The target is a nucleoside triphosphate pyrophosphatase from Actinomycetes.

Target sequence: MTRIVLASASRGRREVLRQAGIDPEIRVADVDEEALAASHEEVLDPLPPLARAEATTCLLATAKARTVAAHLGPVETPTLIIGADSLLLLGEELQGKPHTAERARERWLAQRGATAHLVTGHALILIGNERGDERSAAATTELRFADLSDDEIDAYVATGEPLEVAGAFTLDGLGAPYVTHLVGDYHNVIGLSLALTRRLAADMGVFWPSLWPQPAK

Starting minibinder: RVELVLLPLVLDGELMFMLMVDIDGERHVYSVPKDFDDPKEFKDEILRYLFDDDDDDDDEELKEEFKEEFEEFEEEFERRREEFERRRR

All structures and outcomes here were computed rather than measured, with each effect resting on a structure prediction model's score for the interface.

## K34Q

K34Q made no real difference to the prediction. The binder's Lys34 sat in a loop and only grazed the target's Arg66, as did the glutamine that replaced it. So marginal a contact probably offered little to gain or lose. The starting design remained the current lead.

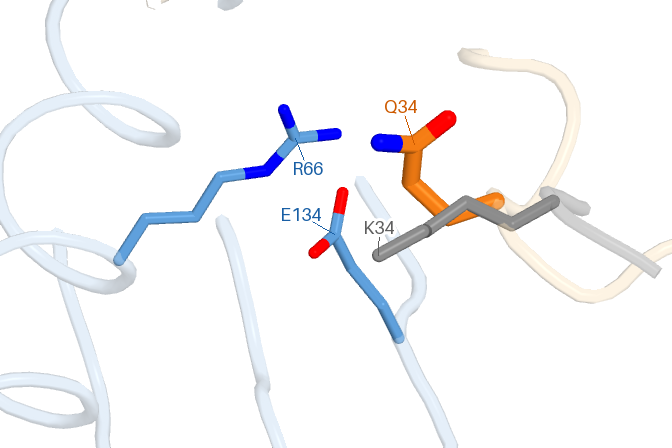
K34Q near the target's Arg66 and Glu134, with the old side chain in gray, the new one in orange and target residues in blue. Only one of the repeated predictions is pictured each time, with dashes for its possible hydrogen bonds; the text goes by what most predictions agree on, which may be fewer bonds.

## L9K + R48K

L9K + R48K was a far poorer predicted binder, and the model could not place it reliably. Leu9, on the binder's first strand, had rested against the target's His40, Val43 and Leu59, while Arg48, in its first helix, had no consistent contact. A charge in that largely hydrophobic patch is the likelier culprit, though neither substitution was tested alone.

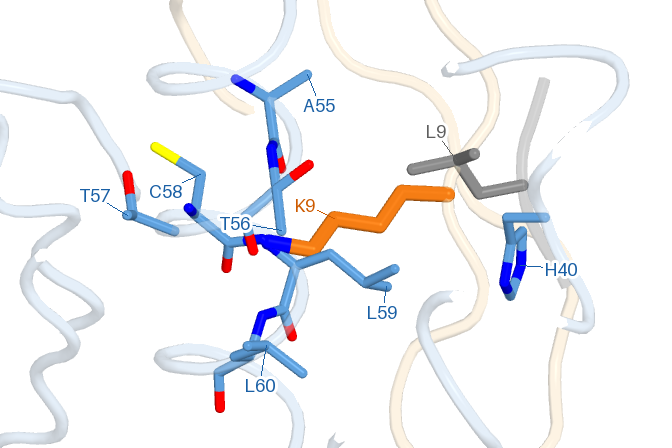
L9K, overlaid on the earlier design's pose, near the target's His40, Cys58 and Leu59.

## L11K + S31Y

With L11K + S31Y, the design came out far behind in the prediction and had no dependable binding position. The binder's Leu11 had nestled among the target's Leu36, Thr62, Ala63 and Arg66. Ser31, on the binder's third strand, had hydrogen-bonded to the target's Ser136, partly backbone to backbone. Lysine might be repelled by Arg66, and tyrosine might crowd the paired strands; either could account for the loss.

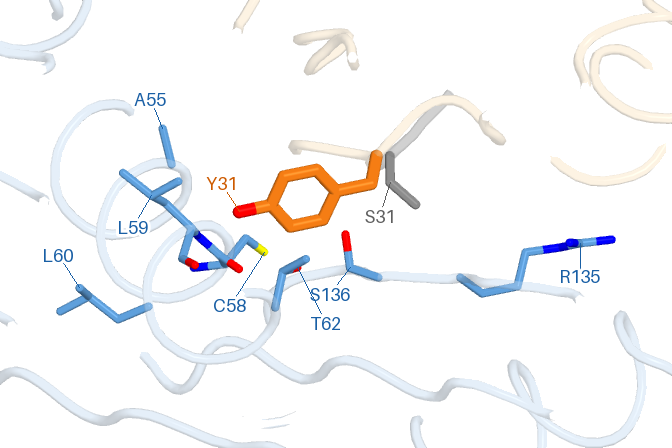
S31Y, overlaid on the earlier design's pose, near the target's Thr62, Arg135 and Ser136.

## L9I + E14D

L9I + E14D scored about level with the current lead and was not kept. The binder's Ile9 still met the target's His40 and Val43 but lost Leu59. On the second strand, the shorter Asp14 hardly reached the target's Arg66, with which Glu14 had formed a salt bridge. New contacts may have compensated, including a backbone hydrogen bond from the binder's Val29 to the target's Ala138.

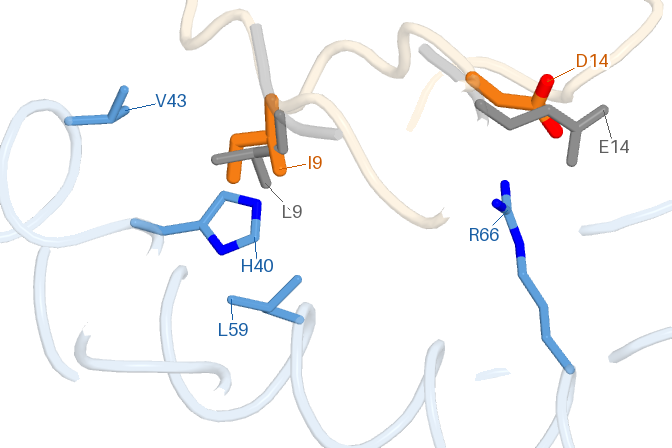
L9I + E14D with the target's His40, Val43, Leu59 and Arg66.

## M18E + Y49L

M18E + Y49L was greatly inferior by the score, leaving the complex uncertain. Met18, on the binder's second strand, had lain against the target's Cys58, and Tyr49, in its first helix, against the target's Arg199. Burying a carboxylate beside cysteine would be costly, and leucine lacks tyrosine's broad ring, but the two effects cannot be separated.

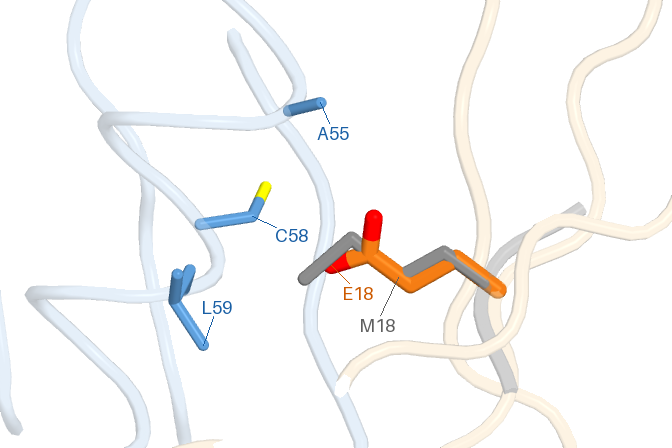
M18E, overlaid on the earlier design's pose, near the target's Ala55, Cys58 and Leu59.

## L7Q + S31N

L7Q + S31N came out behind in the prediction, again without a trustworthy placement. The binder's Leu7, on the first strand, had covered the target's Val43 and Leu47, a greasy surface ill suited to glutamine's amide. Asparagine may also have been an awkward fit where the binder's Ser31 had bonded to the target's Ser136.

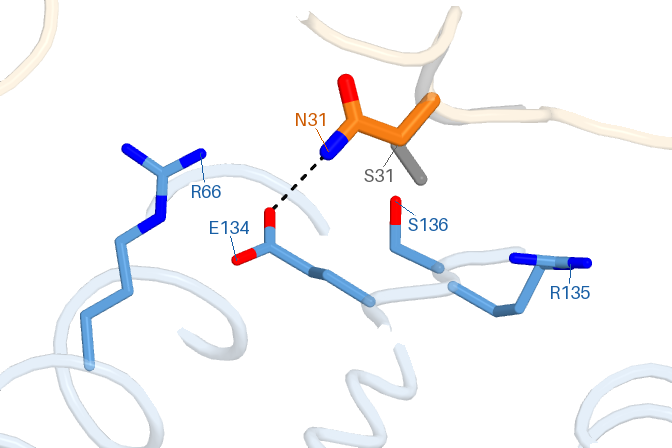
S31N near the target's Glu134, Arg135 and Ser136.

## V10E + L15V

V10E + L15V was a better predicted binder and became the current lead. Like valine before it, the binder's Glu10 hydrogen-bonded through the backbone to the target's His40, and position 15 had no regular contact either way. The binder's Val29 gained a backbone bond to the target's Ala138, but the contacts at the substituted sites do not explain the improvement.

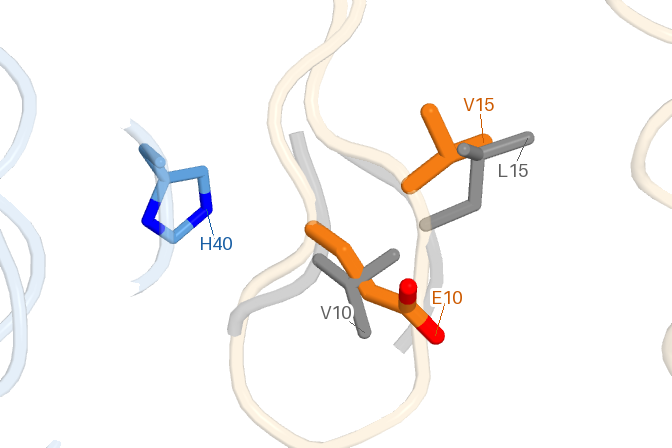
V10E + L15V, shown with the target's His40.

## L11I

Adding L11I put the design ahead in the prediction, and it was carried forward. The binder's Ile11 kept the target's Thr62, Ala63 and Arg66 as neighbors and exchanged Leu36 for Leu59. Nearby, the binder's Val15 gained a backbone hydrogen bond to Arg66, although Val29 lost its bond to the target's Ala138. Isoleucine has leucine's volume but branches closer to the backbone, a shape that seemed to fit this helical surface better.

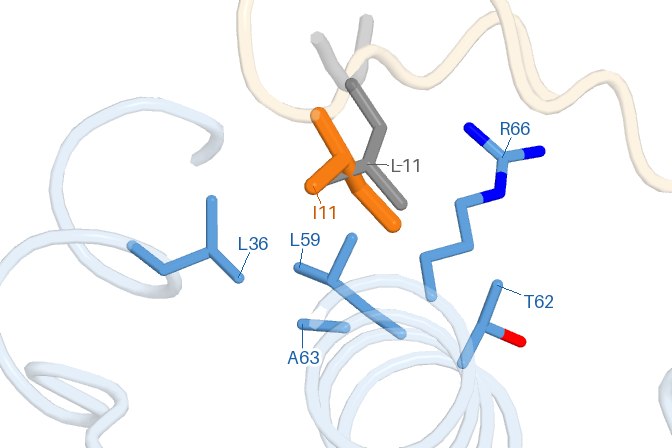
L11I among the target's Leu36, Leu59, Thr62, Ala63 and Arg66.

## H28G

The H28G variant was superior by the score and took over as the current lead. Neither histidine nor glycine at this third-strand position touched the target consistently, but the flanking residues gained contacts. The binder's Arg27 formed a salt bridge with the target's Glu54, and Val29 recovered its backbone bond to the target's Ala138. Glycine's flexibility may have let the strand settle against its partner.

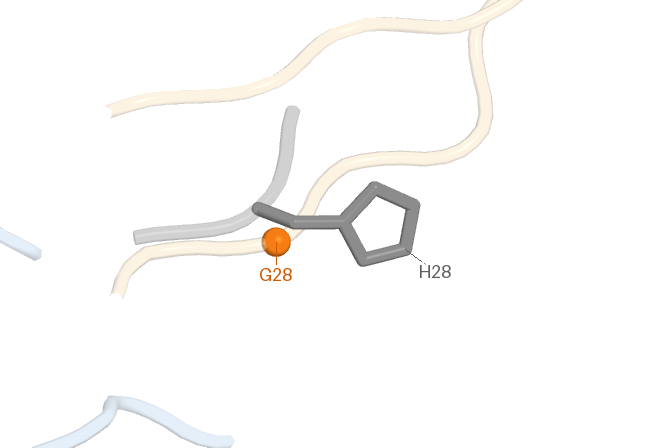
H28G, with no target residue close enough to be drawn.

## M18L + D22M

M18L + D22M made a better predicted binder, and both substitutions were kept. The binder's Leu18 touched the target's Ala55 as well as Cys58, while position 22, on the same strand, stayed out of steady contact. The binder's Tyr30 also settled against the target's Leu200 and hydrogen-bonded to Asp203. Branched leucine plausibly covered the small nonpolar residues better than methionine, though D22M may have contributed indirectly.

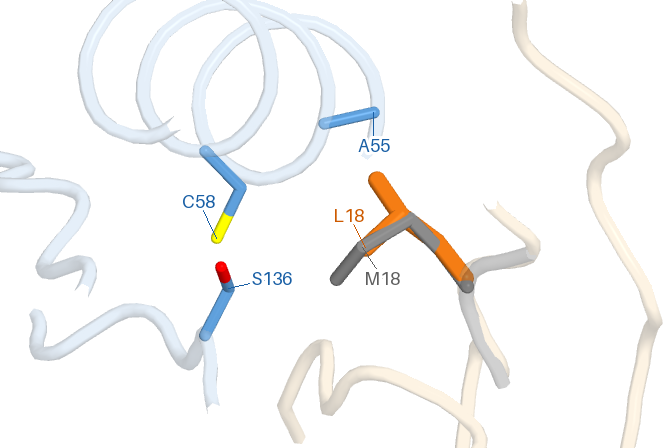
M18L with the target's Ala55, Cys58 and Ser136.

## I11V + M16Q

I11V + M16Q fell far behind the current lead in the prediction. The smaller Val11 on the binder lost the target's Leu59 and Thr62, though it gained a backbone bond to Arg66. On the second strand, Met16 had simply leaned on Thr62, whereas Gln16 added hydrogen bonds to the target's Thr62, Glu134 and Ser136. Such bonds replace ones made to water, so they may have done little to offset the lost hydrophobic packing.

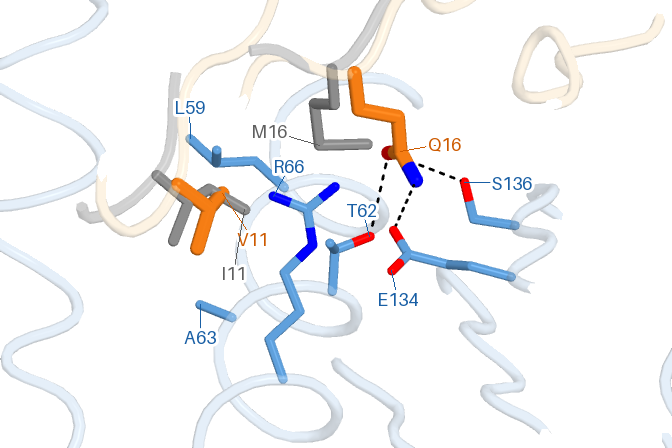
I11V + M16Q with the target's Leu59, Thr62, Arg66, Glu134 and Ser136.

## L7A + E45F

The score rated L7A + E45F inferior. The binder's Ala7 only brushed the target's Val43 and no longer reached Leu47. In the binder's first helix, Glu45 had formed a salt bridge with the target's Arg135 while lying close to the like-charged Asp203. Phe45 lay against the target's Arg199 and Asp203, removing both the repulsion and the bridge. Losses at either site could explain the result.

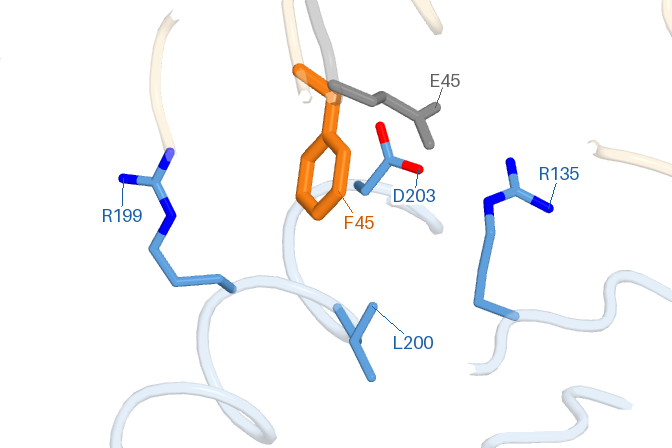
E45F near the target's Arg135, Arg199, Leu200 and Asp203.

## I11F

On its own, I11F gave a poorer predicted binder. The ring reached the target's Leu36 and kept Ala63 and Arg66, but gave up Leu59 and Thr62. Farther away, the binder's Tyr30 lost the target's Ala137, Leu200 and Asp203, suggesting that the extra bulk shifted the sheet. Hydrophobicity alone was apparently not enough at this position.

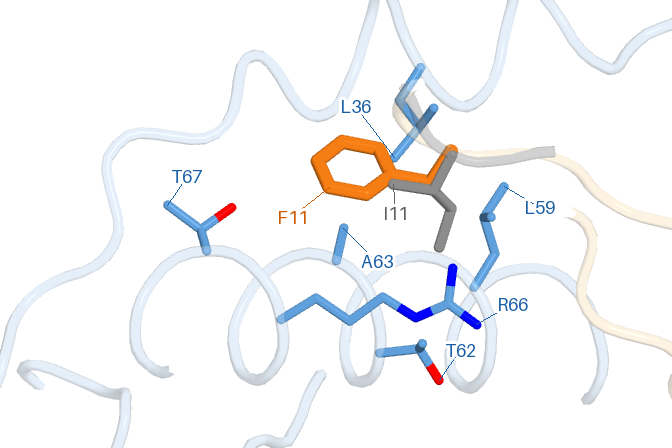
I11F among the target's Leu36, Leu59, Thr62, Ala63 and Arg66.

## E14K

The charge reversal E14K came out behind in the prediction. The binder's Glu14 had paired with the target's Arg66, whereas Lys14 made only a backbone hydrogen bond to it. Since the earlier Asp14 variant held level with little contact there, placing a positive charge near arginine may have mattered as much as losing the salt bridge.

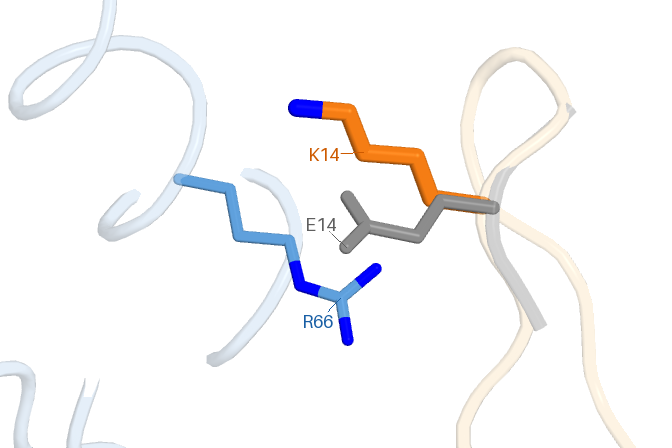
E14K beside the target's Arg66.

## V29Y

V29Y was a much poorer predicted binder. The binder's Val29 had touched the target's Glu54 while bonding backbone to backbone with Ala138. Tyrosine spread over the target's Ala51, Glu54 and Ala55 and hydrogen-bonded to the Ala51 backbone, but the Ala138 bond disappeared. The binder's Met20 also lost the target's Ala51, and Tyr30 lost Leu200. The large ring probably wedged the strands apart.

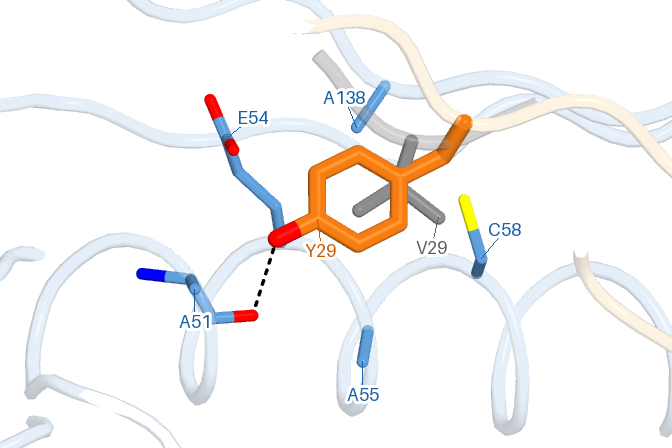
V29Y with the target's Ala51, Glu54, Ala55, Cys58 and Ala138.

## D53R

D53R left the prediction essentially unchanged and was not adopted. The binder's Asp53, in a loop, had formed a salt bridge with the target's Arg199, while Arg53 found no lasting partner. That bridge seemed to count for little, perhaps because it was exposed to water.

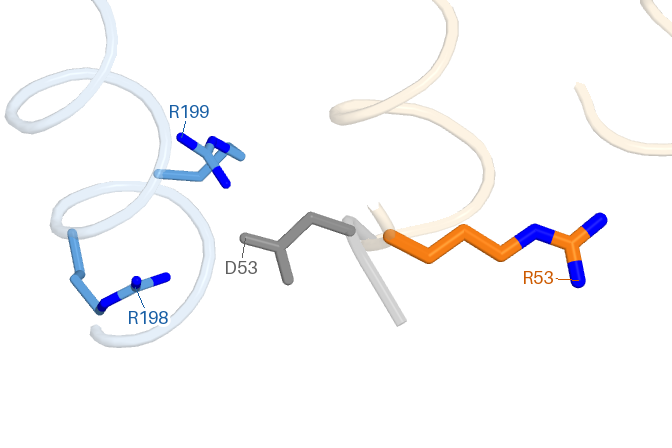
D53R near the target's Arg198 and Arg199.

## What the predictions favor

The best design overall carried V10E + L11I + L15V + M18L + D22M + H28G. It was a far better predicted binder than the start, with a confidently modelled interface.

Final sequence: RVELVLLPLEIDGEVMFLLMVMIDGERGVYSVPKDFDDPKEFKDEILRYLFDDDDDDDDEELKEEFKEEFEEFEEEFERRREEFERRRR

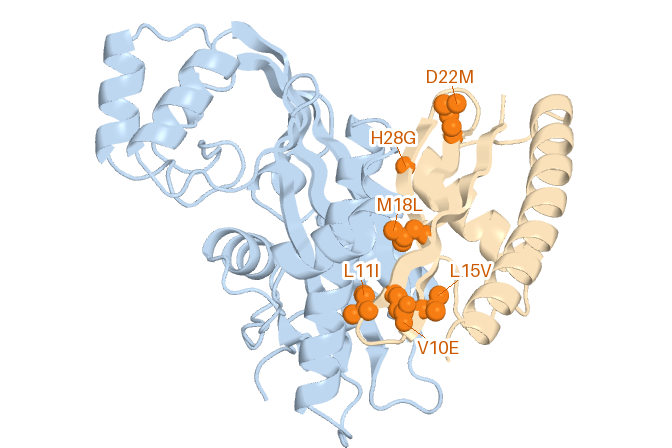
The final complex, with the target in pale blue, the binder in pale orange and side chains that differ from the start as orange spheres.

The predictions favor medium-sized hydrophobic side chains where the binder's sheet meets the target's helices. Binder Leu7 and Leu9 covered the patch formed by the target's Val43, Leu47 and Leu59, while Met16 met Thr62 and Leu18 met Ala55 and Cys58. Shape mattered at binder position 11, where isoleucine beat both leucine and phenylalanine.

They also favor close strand pairing with the target's Ser136 and Ala138, through a small serine at binder position 31 and a compact valine at 29, with glycine at 28. Around this core, the binder's Tyr30 and Tyr49 lay against the target's Leu200 and Leu196, respectively. An acidic residue at binder position 14 suited the target's Arg66, while the charges at loop positions 34 and 53 mattered little.

The clearest things to avoid are aromatic bulk at binder positions 11 and 29 and lysine at 14. Polar or charged residues at 7, 9, 11, 16 and 18, smaller ones at 7 and 11, and larger ones at 31 also look unfavorable in the predictions, though that evidence comes only from paired substitutions.